# An antibody Fv against a HypC-family chaperone, substitution by substitution

Target sequence: MCLGVPMKIVSLHGERAFAEALGVRREIGLSLLPQPWPDPGDYVMVHVGYAIERVDATLAEESHTLWQAMEAGRDA

Starting Fv: VH: QVQLVQSGAEVKKPGASVKVSCKASGYTDDIYFMHWVRQAPGQGLEWMGRIIVEYDRTKYAPRLQDRVTMTRDTSTSTVYMELSSLRSEDTAVYYCAREDLEHNLYWGQGTTVTVSS VL: DVVMTQSPLSLPVTLGQPASISCKSSQSVQFGDDTNYLNWFQQRPGQSPRRLIYEASNRDSGVPDRFSGSGSGTDFTLKISRVEAEDVGVYYCMQDLQAPLTFGQGTRLEIK

Here is the predicted structure of the unmutated complex.
């Protein structure tokens, strides 16, 4: 579950896409987004299996880095 | 428990416009699609487009996109479909259908639009 | 546009017997090797359409288990194990992988 973590578009066709975040890949719907739809490599926020907004790649990568740092800190 | 009630039958002349309403009763706070589907007499179903009511965002069938407009009034839980430049081929029953993100689908009762000279 | 083709277009069936309706799409409605975006609708005389099946094989809420869907990619089937009088109507397949959403031409089921 990717609550609050942006997902990167891996591939898409029609109204659907595969997206991934932090090693988790899942199918999502694109229908809630405005056109033009994202390309592979773009980031989106997901709600109830649907992309709901696009996220700037820099902010998305920072979010992933912060999440990973938080996991590493838990070993302490 | 969602119920959709559409406006009454319309008779129009070619070249006019028609605006059909679809009012939802029951719970309406979720993100959902409102689709419009029409059916000419003795014919099958044709998807016309949809509006995402929360975002006021539309997608229209390419065949109709220069003539169809979908709008909403969230204060009355009502969605509208307007079709302009009517032709006899637009004679049909027009249905609204509400689809949420969890596979629930509800249909209106249909609105007959007759276009005749 | 994805063209949906149904067969047969007219299906007379003896009460209590099985019925089968075929739907073929002009291109795959399967996303990857995963979900098939194929729906089946029933329209009884004088009524609004009602969805029976979504994602090729999932029965919608309240749909009797005598209805089942199967298939993948471009070839799909709706089956009714024992036709009842209330099953009279027109059945449509529909794909929702790509806009515009498109329906088959319909199959009229009648009790003979």
């Amino acid at each position: 579950m990717c609550l609050g973590v942006p997902m990167k578009i891996v591939s898409l066709h029609g109204e659907r896409a595969f997206a991934e975040a932090l090693g988790v890949r899942r199918e999502i719907g694109l229908s809630l987004l405005p056109q033009p739809w994202p390309d592979p490599g773009d980031y989106v926020m997901v709600h109830v299996g649907y992309a709901i907004e696009r996220v700037d790649a820099t902010l998305a990568e920072e979010s992933h880095t912060l999440w990973q740092a938080m996991e590493a800190g838990r070993d302490a | 428990q969602v119920q959709l009630v559409q406006s009454g039958a319309e008779v129009k002349k070619p070249g006019a416009s028609v605006k059909v309403s679809c009012k939802a009763s029951g719970y309406t706070d979720d993100i959902y699609f409102m689709h419009w589907v029409r059916q000419a007499p003795g014919q099958g179903l044709e998807w016309m487009g949809r509006i995402i009511v929360e975002y006021d965002r539309t997608k229209y069938a390419p065949r109709l996109q220069d003539r169809v407009t979908m709008t909403r009034d969230t204060s009355t839980s009502t969605v509208y479909m307007e079709l302009s430049s009517l032709r006899s081929e637009d004679t049909a029953v027009y249905y609204c259908a509400r689809e949420d993100l969890e596979h629930n689908l509800y249909w209106g009762q249909g609105t007959t639009v007759t276009v005749s000279s | 546009d994805v063209v949906m083709t149904q067969s047969p277009l007219s299906l007379p069936v003896t009460l209590g017997q099985p019925a089968s309706i075929s739907c073929k799409s002009s291109q795959s409605v399967q996303f990857g090797d995963d979900t098939n975006y194929l729906n089946w609708f029933q329209q009884r005389p004088g009524q609004s359409p009602r969805r029976l099946i979504y994602e090729a094989s999932n029965r919608d809420s309240g749909v009797p288990d005598r209805f089942s869907g199967s298939g993948s990619g471009t070839d799909f089937t709706l089956k009714i194990s024992r036709v009842e009088a209330e099953d009279v109507g027109v059945y449509y397949c529909m794909q929702d992988l790509q806009a515009p959403l498109t329906f088959g031409q319909g199959t009229r089921l009648e009790i003979k």

The target was a HypC/HybG/HupF family hydrogenase formation chaperone from Pseudomonadota. All structures and binding outcomes here were computed rather than measured, with designs compared by a model's score for the interface. Binder residues carry H: or L: for the heavy or light chain, and residues without a prefix belong to the target. Numbering runs sequentially along each chain and follows no antibody scheme.

The site had two patches. The heavy chain covered a largely hydrophobic one, formed by the loop from S31 to P34 together with V48 and Y50. The light chain covered a more polar one, where the strands and turn from L12 to F18 lay beside E27. The starting Fv served as the first lead.

## 1. H:Y55F and L:L38V

With H:Y55F and L:L38V, the design scored about level with the current lead, and neither substitution was kept. H:Y55, in CDR-H2, had rested against L32, and phenylalanine did the same, suggesting that the hydroxyl was dispensable. Position L:38, in CDR-L1, made no lasting target contact as either leucine or valine. A close approach between the negative charges of L:D34 and E27 disappeared, but with no evident net benefit.

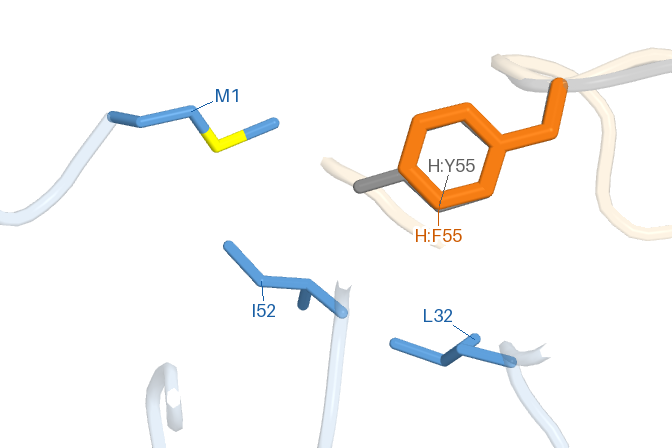
H:Y55F is shown near M1, L32 and I52, with the old side chain in gray, the new one in orange and target residues in blue. Each close-up shows one of several predicted models, with close polar atoms joined by dashes; the text goes by what most predictions agree on, which may be fewer bonds.

## 2. L:D34G and L:L97F

The pair L:D34G and L:L97F was far inferior by the score. L:L97, in CDR-L3, had packed against H13 and R16 while its backbone hydrogen-bonded to that of E15. The variant could not be placed reliably on the target, leaving only the old contacts to reason from. Glycine removed the acid near E27, which might have helped, but it could also have loosened CDR-L1. Alternatively, a rigid phenyl ring may have displaced the backbone bond to E15.

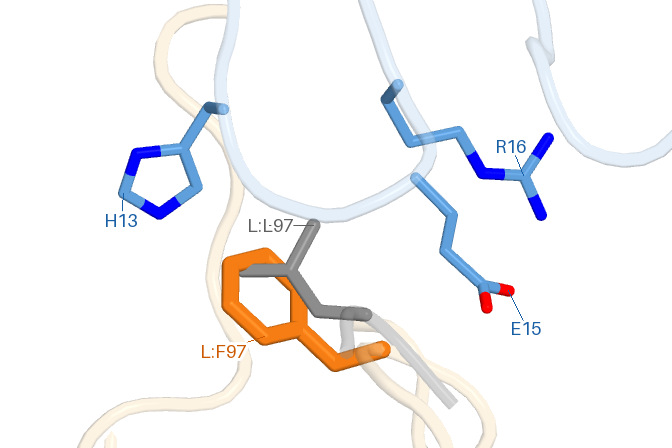
L:L97F is shown with target residues H13, E15 and R16.

## 3. H:L101I and L:D96T

Combining H:L101I with L:D96T gave what was expected to be a much weaker binder. H:L101, in CDR-H3, had nestled among L32, V48 and Y50, and no dependable binding geometry emerged after the change. Isoleucine is as large as leucine but branches closer to the backbone, so it may have fitted this surface poorly. L:D96 had no persistent contact with the target, although it could have helped shape CDR-L3.

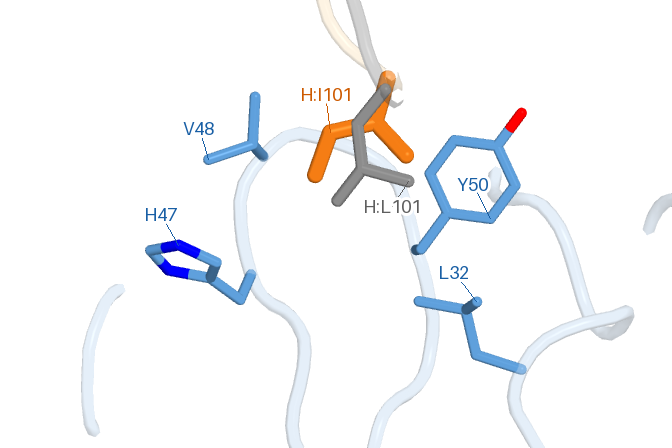
H:L101I is shown among target residues L32, H47, V48 and Y50.

## 4. H:F33V and L:A99H

By the score, H:F33V with L:A99H was greatly inferior to the current lead. The ring of H:F33, in CDR-H1, had lain against S31, L32 and Y50, whereas L:A99 in CDR-L3 only grazed E15. The new complex was too uncertain to interpret. Valine may have been too short to fill the ring's place, or histidine too bulky for a position that had held a methyl group.

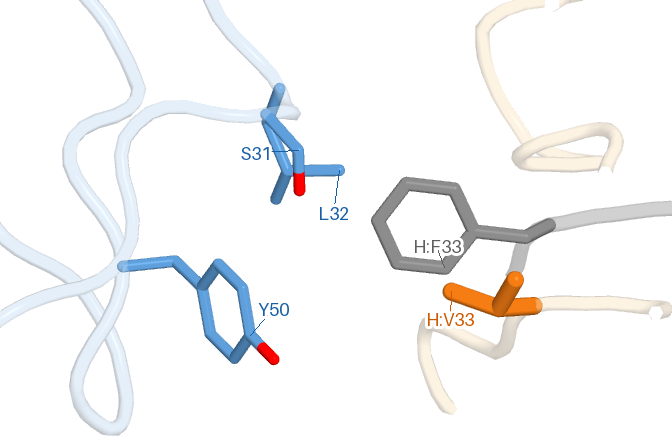
H:F33V appears beside target residues S31, L32 and Y50.

## 5. H:F33Y and L:L97F

A much weaker binder was predicted when H:F33Y accompanied L:L97F. Tyrosine added a hydroxyl to the ring that had met S31, L32 and Y50, and burying such a group without a partner is costly. No trustworthy pose was available to check that idea. L:L97F had now appeared in two poor designs, which cast suspicion on a ring beside H13 and R16 without isolating its effect.

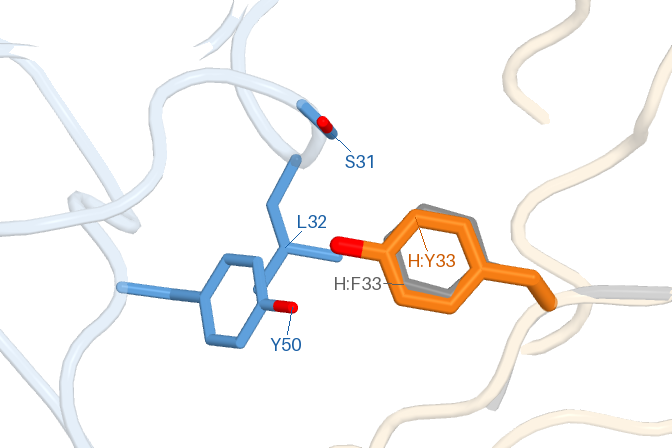
H:F33Y is overlaid on the earlier design's pose, near S31, L32 and Y50.

## 6. H:I52R and L:T35V

The design carrying H:I52R and L:T35V was inferior by a wide margin in the score. H:I52, in CDR-H2, had contacted L32, and L:T35, in CDR-L1, had hydrogen-bonded to E27. Arginine brought a long, charged side chain to a hydrophobic contact, while valine kept threonine's shape but lacked its hydroxyl. Either mismatch could explain why the model found no convincing placement.

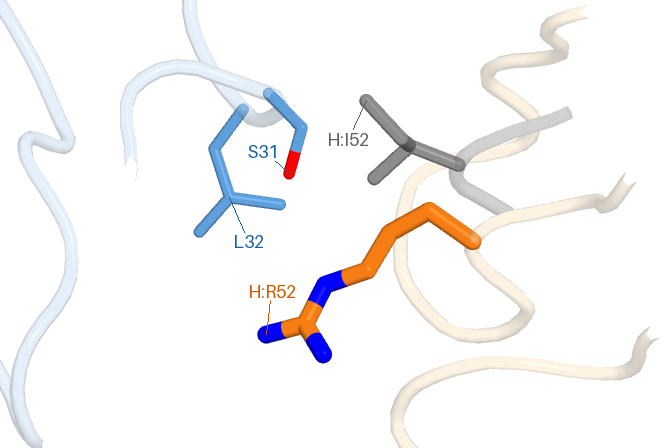
H:I52R is shown with target residues S31 and L32.

## 7. H:R50Q, H:L101M and L:Q98S

Together, H:R50Q, H:L101M and L:Q98S were expected to make a far weaker binder. In the current lead, H:R50 of CDR-H2 hydrogen-bonded to the S31 backbone, H:L101 sat against L32, V48 and Y50, and L:Q98 of CDR-L3 touched G14. The variant's contacts could not be established. Glutamine and serine may have fallen short of the old partners, and flexible methionine may have packed less snugly than leucine.

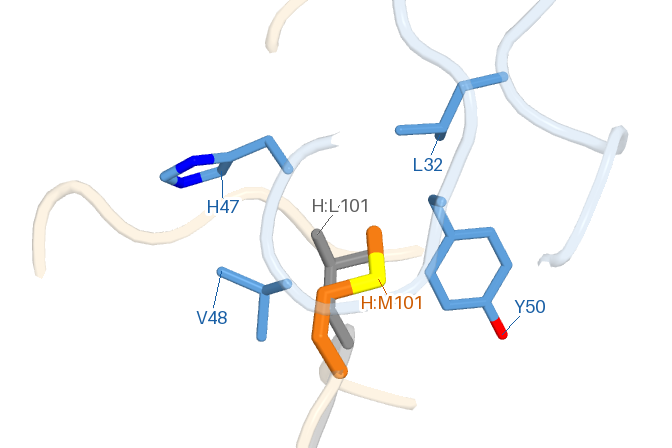
H:L101M appears with target residues L32, H47, V48 and Y50.

## 8. H:F33H and H:Y55Q

Introducing H:F33H and H:Y55Q left the design far inferior by the score. Both original rings had helped enclose L32, and both replacements were more polar. A leucine side chain offers nothing to hydrogen-bond with, so poorer hydrophobic packing was a plausible cause, though the predicted arrangement was too doubtful to confirm it.

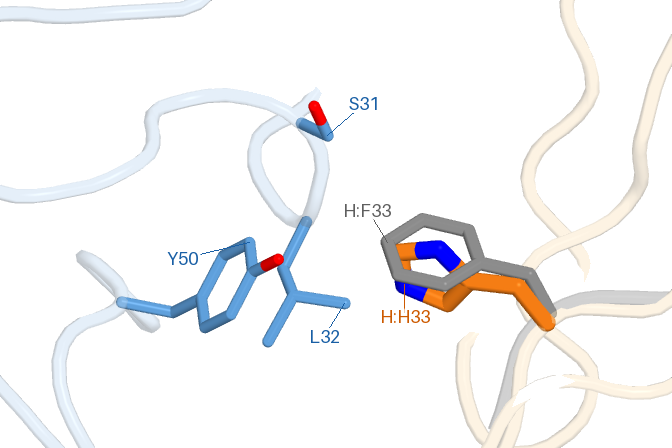
H:F33H is superimposed on the earlier design's pose, beside S31, L32 and Y50.

## 9. H:R57L, L:F31E and L:Y37D

With H:R57L, L:F31E and L:Y37D, the Fv was expected to bind much more weakly. L:F31 had spread across L12, H13, R16, A17, F18 and E27, and its CDR-L1 neighbour L:Y37 had hydrogen-bonded to R16 and E27. The substitutions removed both rings and probably set negative charges against E27. In CDR-H2, leucine could not reproduce the hydrogen bond from H:R57 to the L32 backbone. No reliable complex emerged, and these effects could not be separated.

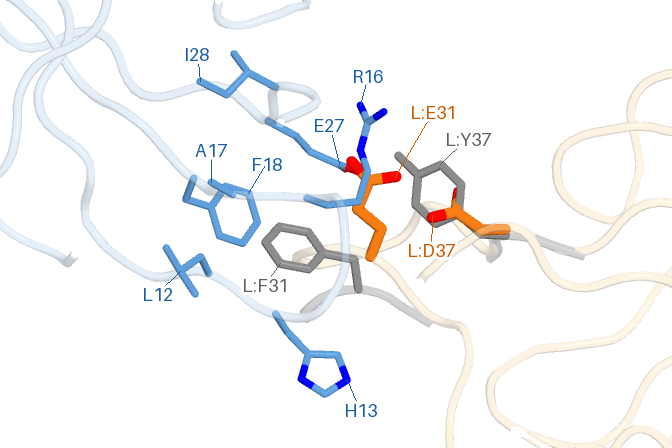
L:F31E and L:Y37D are laid onto the earlier design's pose, with target residues including H13, R16, F18 and E27.

## 10. H:R57F and L:F31Y

H:R57F plus L:F31Y proved greatly inferior by the score. H:R57 had lain along L33 and P34 as well as bonding to the L32 backbone, and a stiff ring may have suited that space badly. At L:31, even an added hydroxyl might have crowded the broad contact around R16 and F18. Both readings were tentative, since the variant's position on the target was unresolved.

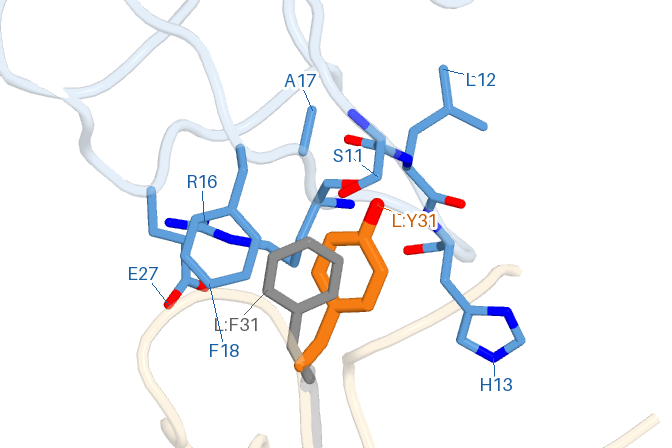
L:F31Y is overlaid on the earlier design's pose, with target residues including L12, H13, R16 and F18.

## 11. H:L101H and L:Y37L

The prediction for H:L101H with L:Y37L was a far weaker binder. Histidine put a polar ring where leucine had met L32, V48 and Y50. Leucine at L:37 made the opposite trade, giving up the hydroxyl suited to bonding with R16 and E27. Each patch thus seemed to receive the chemistry better suited to the other, and the model settled on no credible pose.

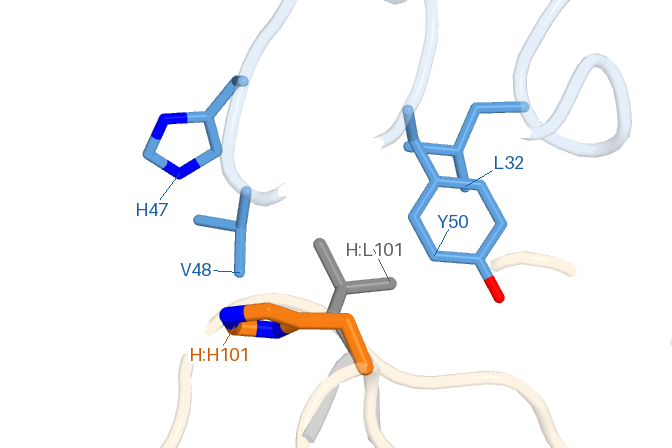
H:L101H is placed on the earlier design's pose, among L32, H47, V48 and Y50.

## 12. H:Y55F and H:R57V

Pairing H:Y55F with H:R57V was superior by the score, and this design became the current lead. H:F55 kept the contact with L32 and also reached the target's I52. H:V57 still leaned on P34, but gave up arginine's contact with L33 and its hydrogen bond to the L32 backbone.

That bond was evidently dispensable here, and a compact nonpolar side chain may have suited the proline ring better. H:Y55F had brought no gain in design 1, hinting that valine or the combination mattered, but its different partner there prevented a clean comparison.

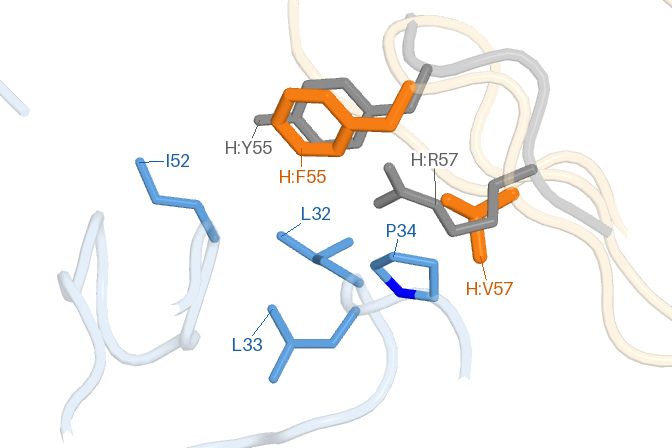
H:R57V and H:Y55F are shown with target residues L32, L33, P34 and I52.

## 13. H:R50L, H:E102K and L:F31T

Adding H:R50L, H:E102K and L:F31T to the new lead was expected to weaken binding greatly. In that lead H:R50 formed a salt bridge with E15, which leucine could not supply. Threonine was probably too small to cover the surface under L:F31. H:E102, in CDR-H3, had only brushed V48, so its contacts said little about the charge reversal. The variant itself gave no geometry firm enough to read.

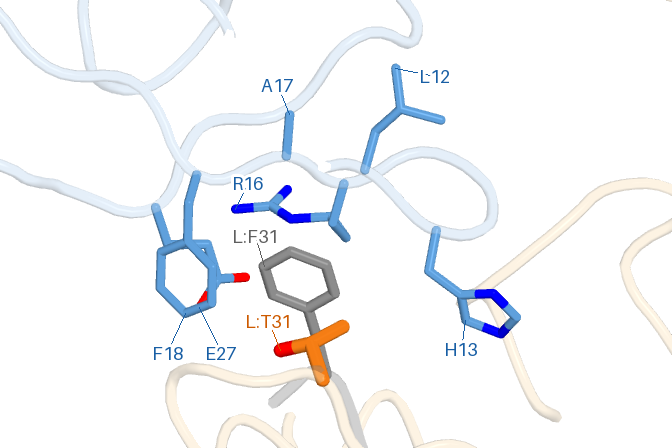
L:F31T is superimposed on the earlier design's pose, near L12, H13, R16, A17, F18 and E27.

## 14. H:F55E, H:V57N and H:E102W

The set H:F55E, H:V57N and H:E102W was far inferior to the current lead by the score. Glutamate replaced the ring against the target's L32 and I52, and asparagine replaced the valine on P34, bringing polar groups to nonpolar contacts. Tryptophan added considerable bulk near V48. With the binding mode uncertain, lost packing and new crowding both remained possible causes.

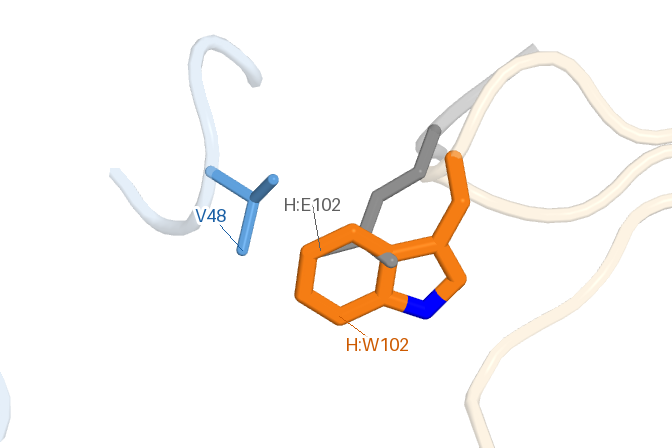
H:E102W is laid onto the earlier design's pose, next to V48.

## 15. L:F31Y and L:L97Y

L:F31Y and L:L97Y yielded an Fv expected to be a much weaker binder. Both original residues had pressed against H13 and R16, so enlarging them together may have overfilled a shared space, though no new contacts could be assigned. Every design with tyrosine at L:31 or an aromatic ring at L:97 had fared badly, but neither change had been tested alone.

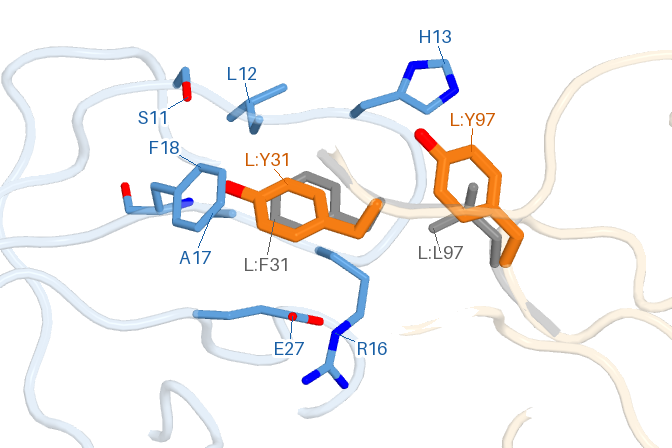
L:F31Y and L:L97Y are overlaid on the earlier design's pose, with target residues including H13, R16, F18 and E27.

## 16. H:F33L, H:I52V and H:H103S

A stronger binder was expected from H:F33L, H:I52V and H:H103S, and all three passed into the current lead. H:L33 held on to L32 while losing the ring's contacts with S31 and Y50, and the smaller H:V52 also stayed against L32. Position H:103, in CDR-H3, made no steady contact before or after. Elsewhere, H:R50 gained packing against S31, and L:Q98 gained a hydrogen bond to H13.

Trimming the side chains around L32 may have let the Fv settle more comfortably, although no single substitution could be credited. Unlike the valine, tyrosine and histidine tried earlier at H:33, leucine combined reach with a wholly nonpolar side chain, which might explain why it was accommodated.

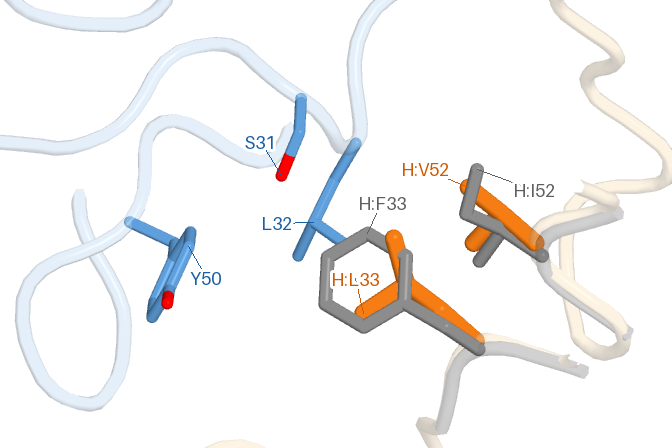
H:F33L and H:I52V are shown with target residues S31, L32 and Y50.

## 17. H:E99Q and L:L101H

The design with H:E99Q and L:L101H was superior by the score, and both substitutions were kept. L:L101, in CDR-L3, had made no stable contact, whereas histidine there hydrogen-bonded to E15, already the partner of H:R50. Position H:99, in CDR-H3, only skimmed Y50 as either glutamate or glutamine, and the bond from L:Q98 to H13 was lost. The new bond to E15 offered the most visible explanation, but removing a charge near the hydrophobic patch could also have contributed.

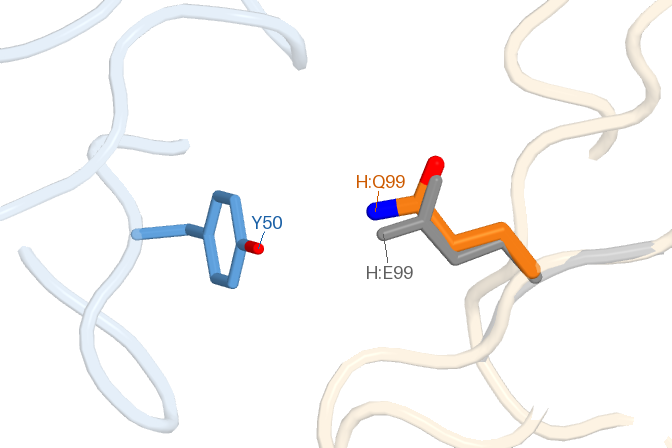
H:E99Q is shown beside target residue Y50.

## The final design and what the predictions favor

Design 17 was the best overall and was expected to be a far stronger binder than the starting Fv. It carried H:F33L, H:I52V, H:Y55F, H:R57V, H:E99Q, H:H103S and L:L101H.

Final Fv: VH: QVQLVQSGAEVKKPGASVKVSCKASGYTDDIYLMHWVRQAPGQGLEWMGRIVVEFDVTKYAPRLQDRVTMTRDTSTSTVYMELSSLRSEDTAVYYCARQDLESNLYWGQGTTVTVSS VL: DVVMTQSPLSLPVTLGQPASISCKSSQSVQFGDDTNYLNWFQQRPGQSPRRLIYEASNRDSGVPDRFSGSGSGTDFTLKISRVEAEDVGVYYCMQDLQAPHTFGQGTRLEIK

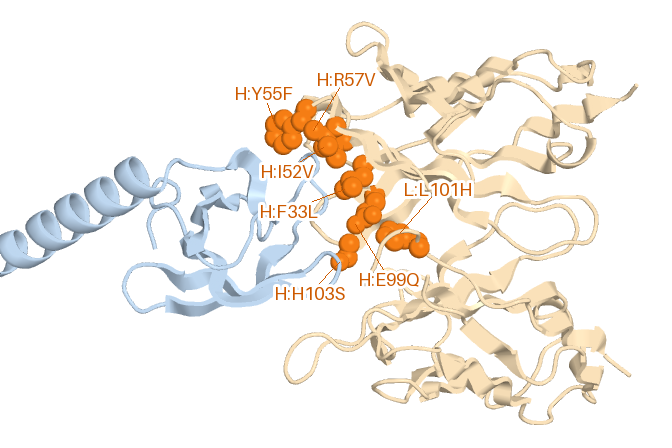
The whole final complex is shown with the target in pale blue, the binder in pale orange and side chains that differ from the start as orange spheres.

On the hydrophobic patch, the predictions favor a nonpolar collar around L32, built from H:I31, H:L33, H:V52, H:F55 and H:L101. Leucine at H:101 also covers V48 and Y50, and phenylalanine at H:55 reaches the target's I52. Farther along the loop, a small hydrophobic residue at H:57 suits P34, and H:K59 rests against Q35.

On the polar patch, they favor phenylalanine at L:31 across the strands, tyrosine at L:37 to bond with R16 and E27, and leucine at L:97 against H13 and R16, its backbone paired with E15. The E15 side chain is well served by arginine at H:50, with histidine at L:101 adding a hydrogen bond to the same residue.

The predictions disfavor designs with charged or polar side chains in the L32 collar, acids in place of the CDR-L1 rings, or aromatic bulk at L:97. Even conservative changes such as H:L101I and L:F31Y accompanied large losses. Because substitutions always came in groups, these preferences are inferences, but they point toward preserving H:L101 and the central light-chain contacts while adjusting the size of the other nonpolar side chains around L32 and P34.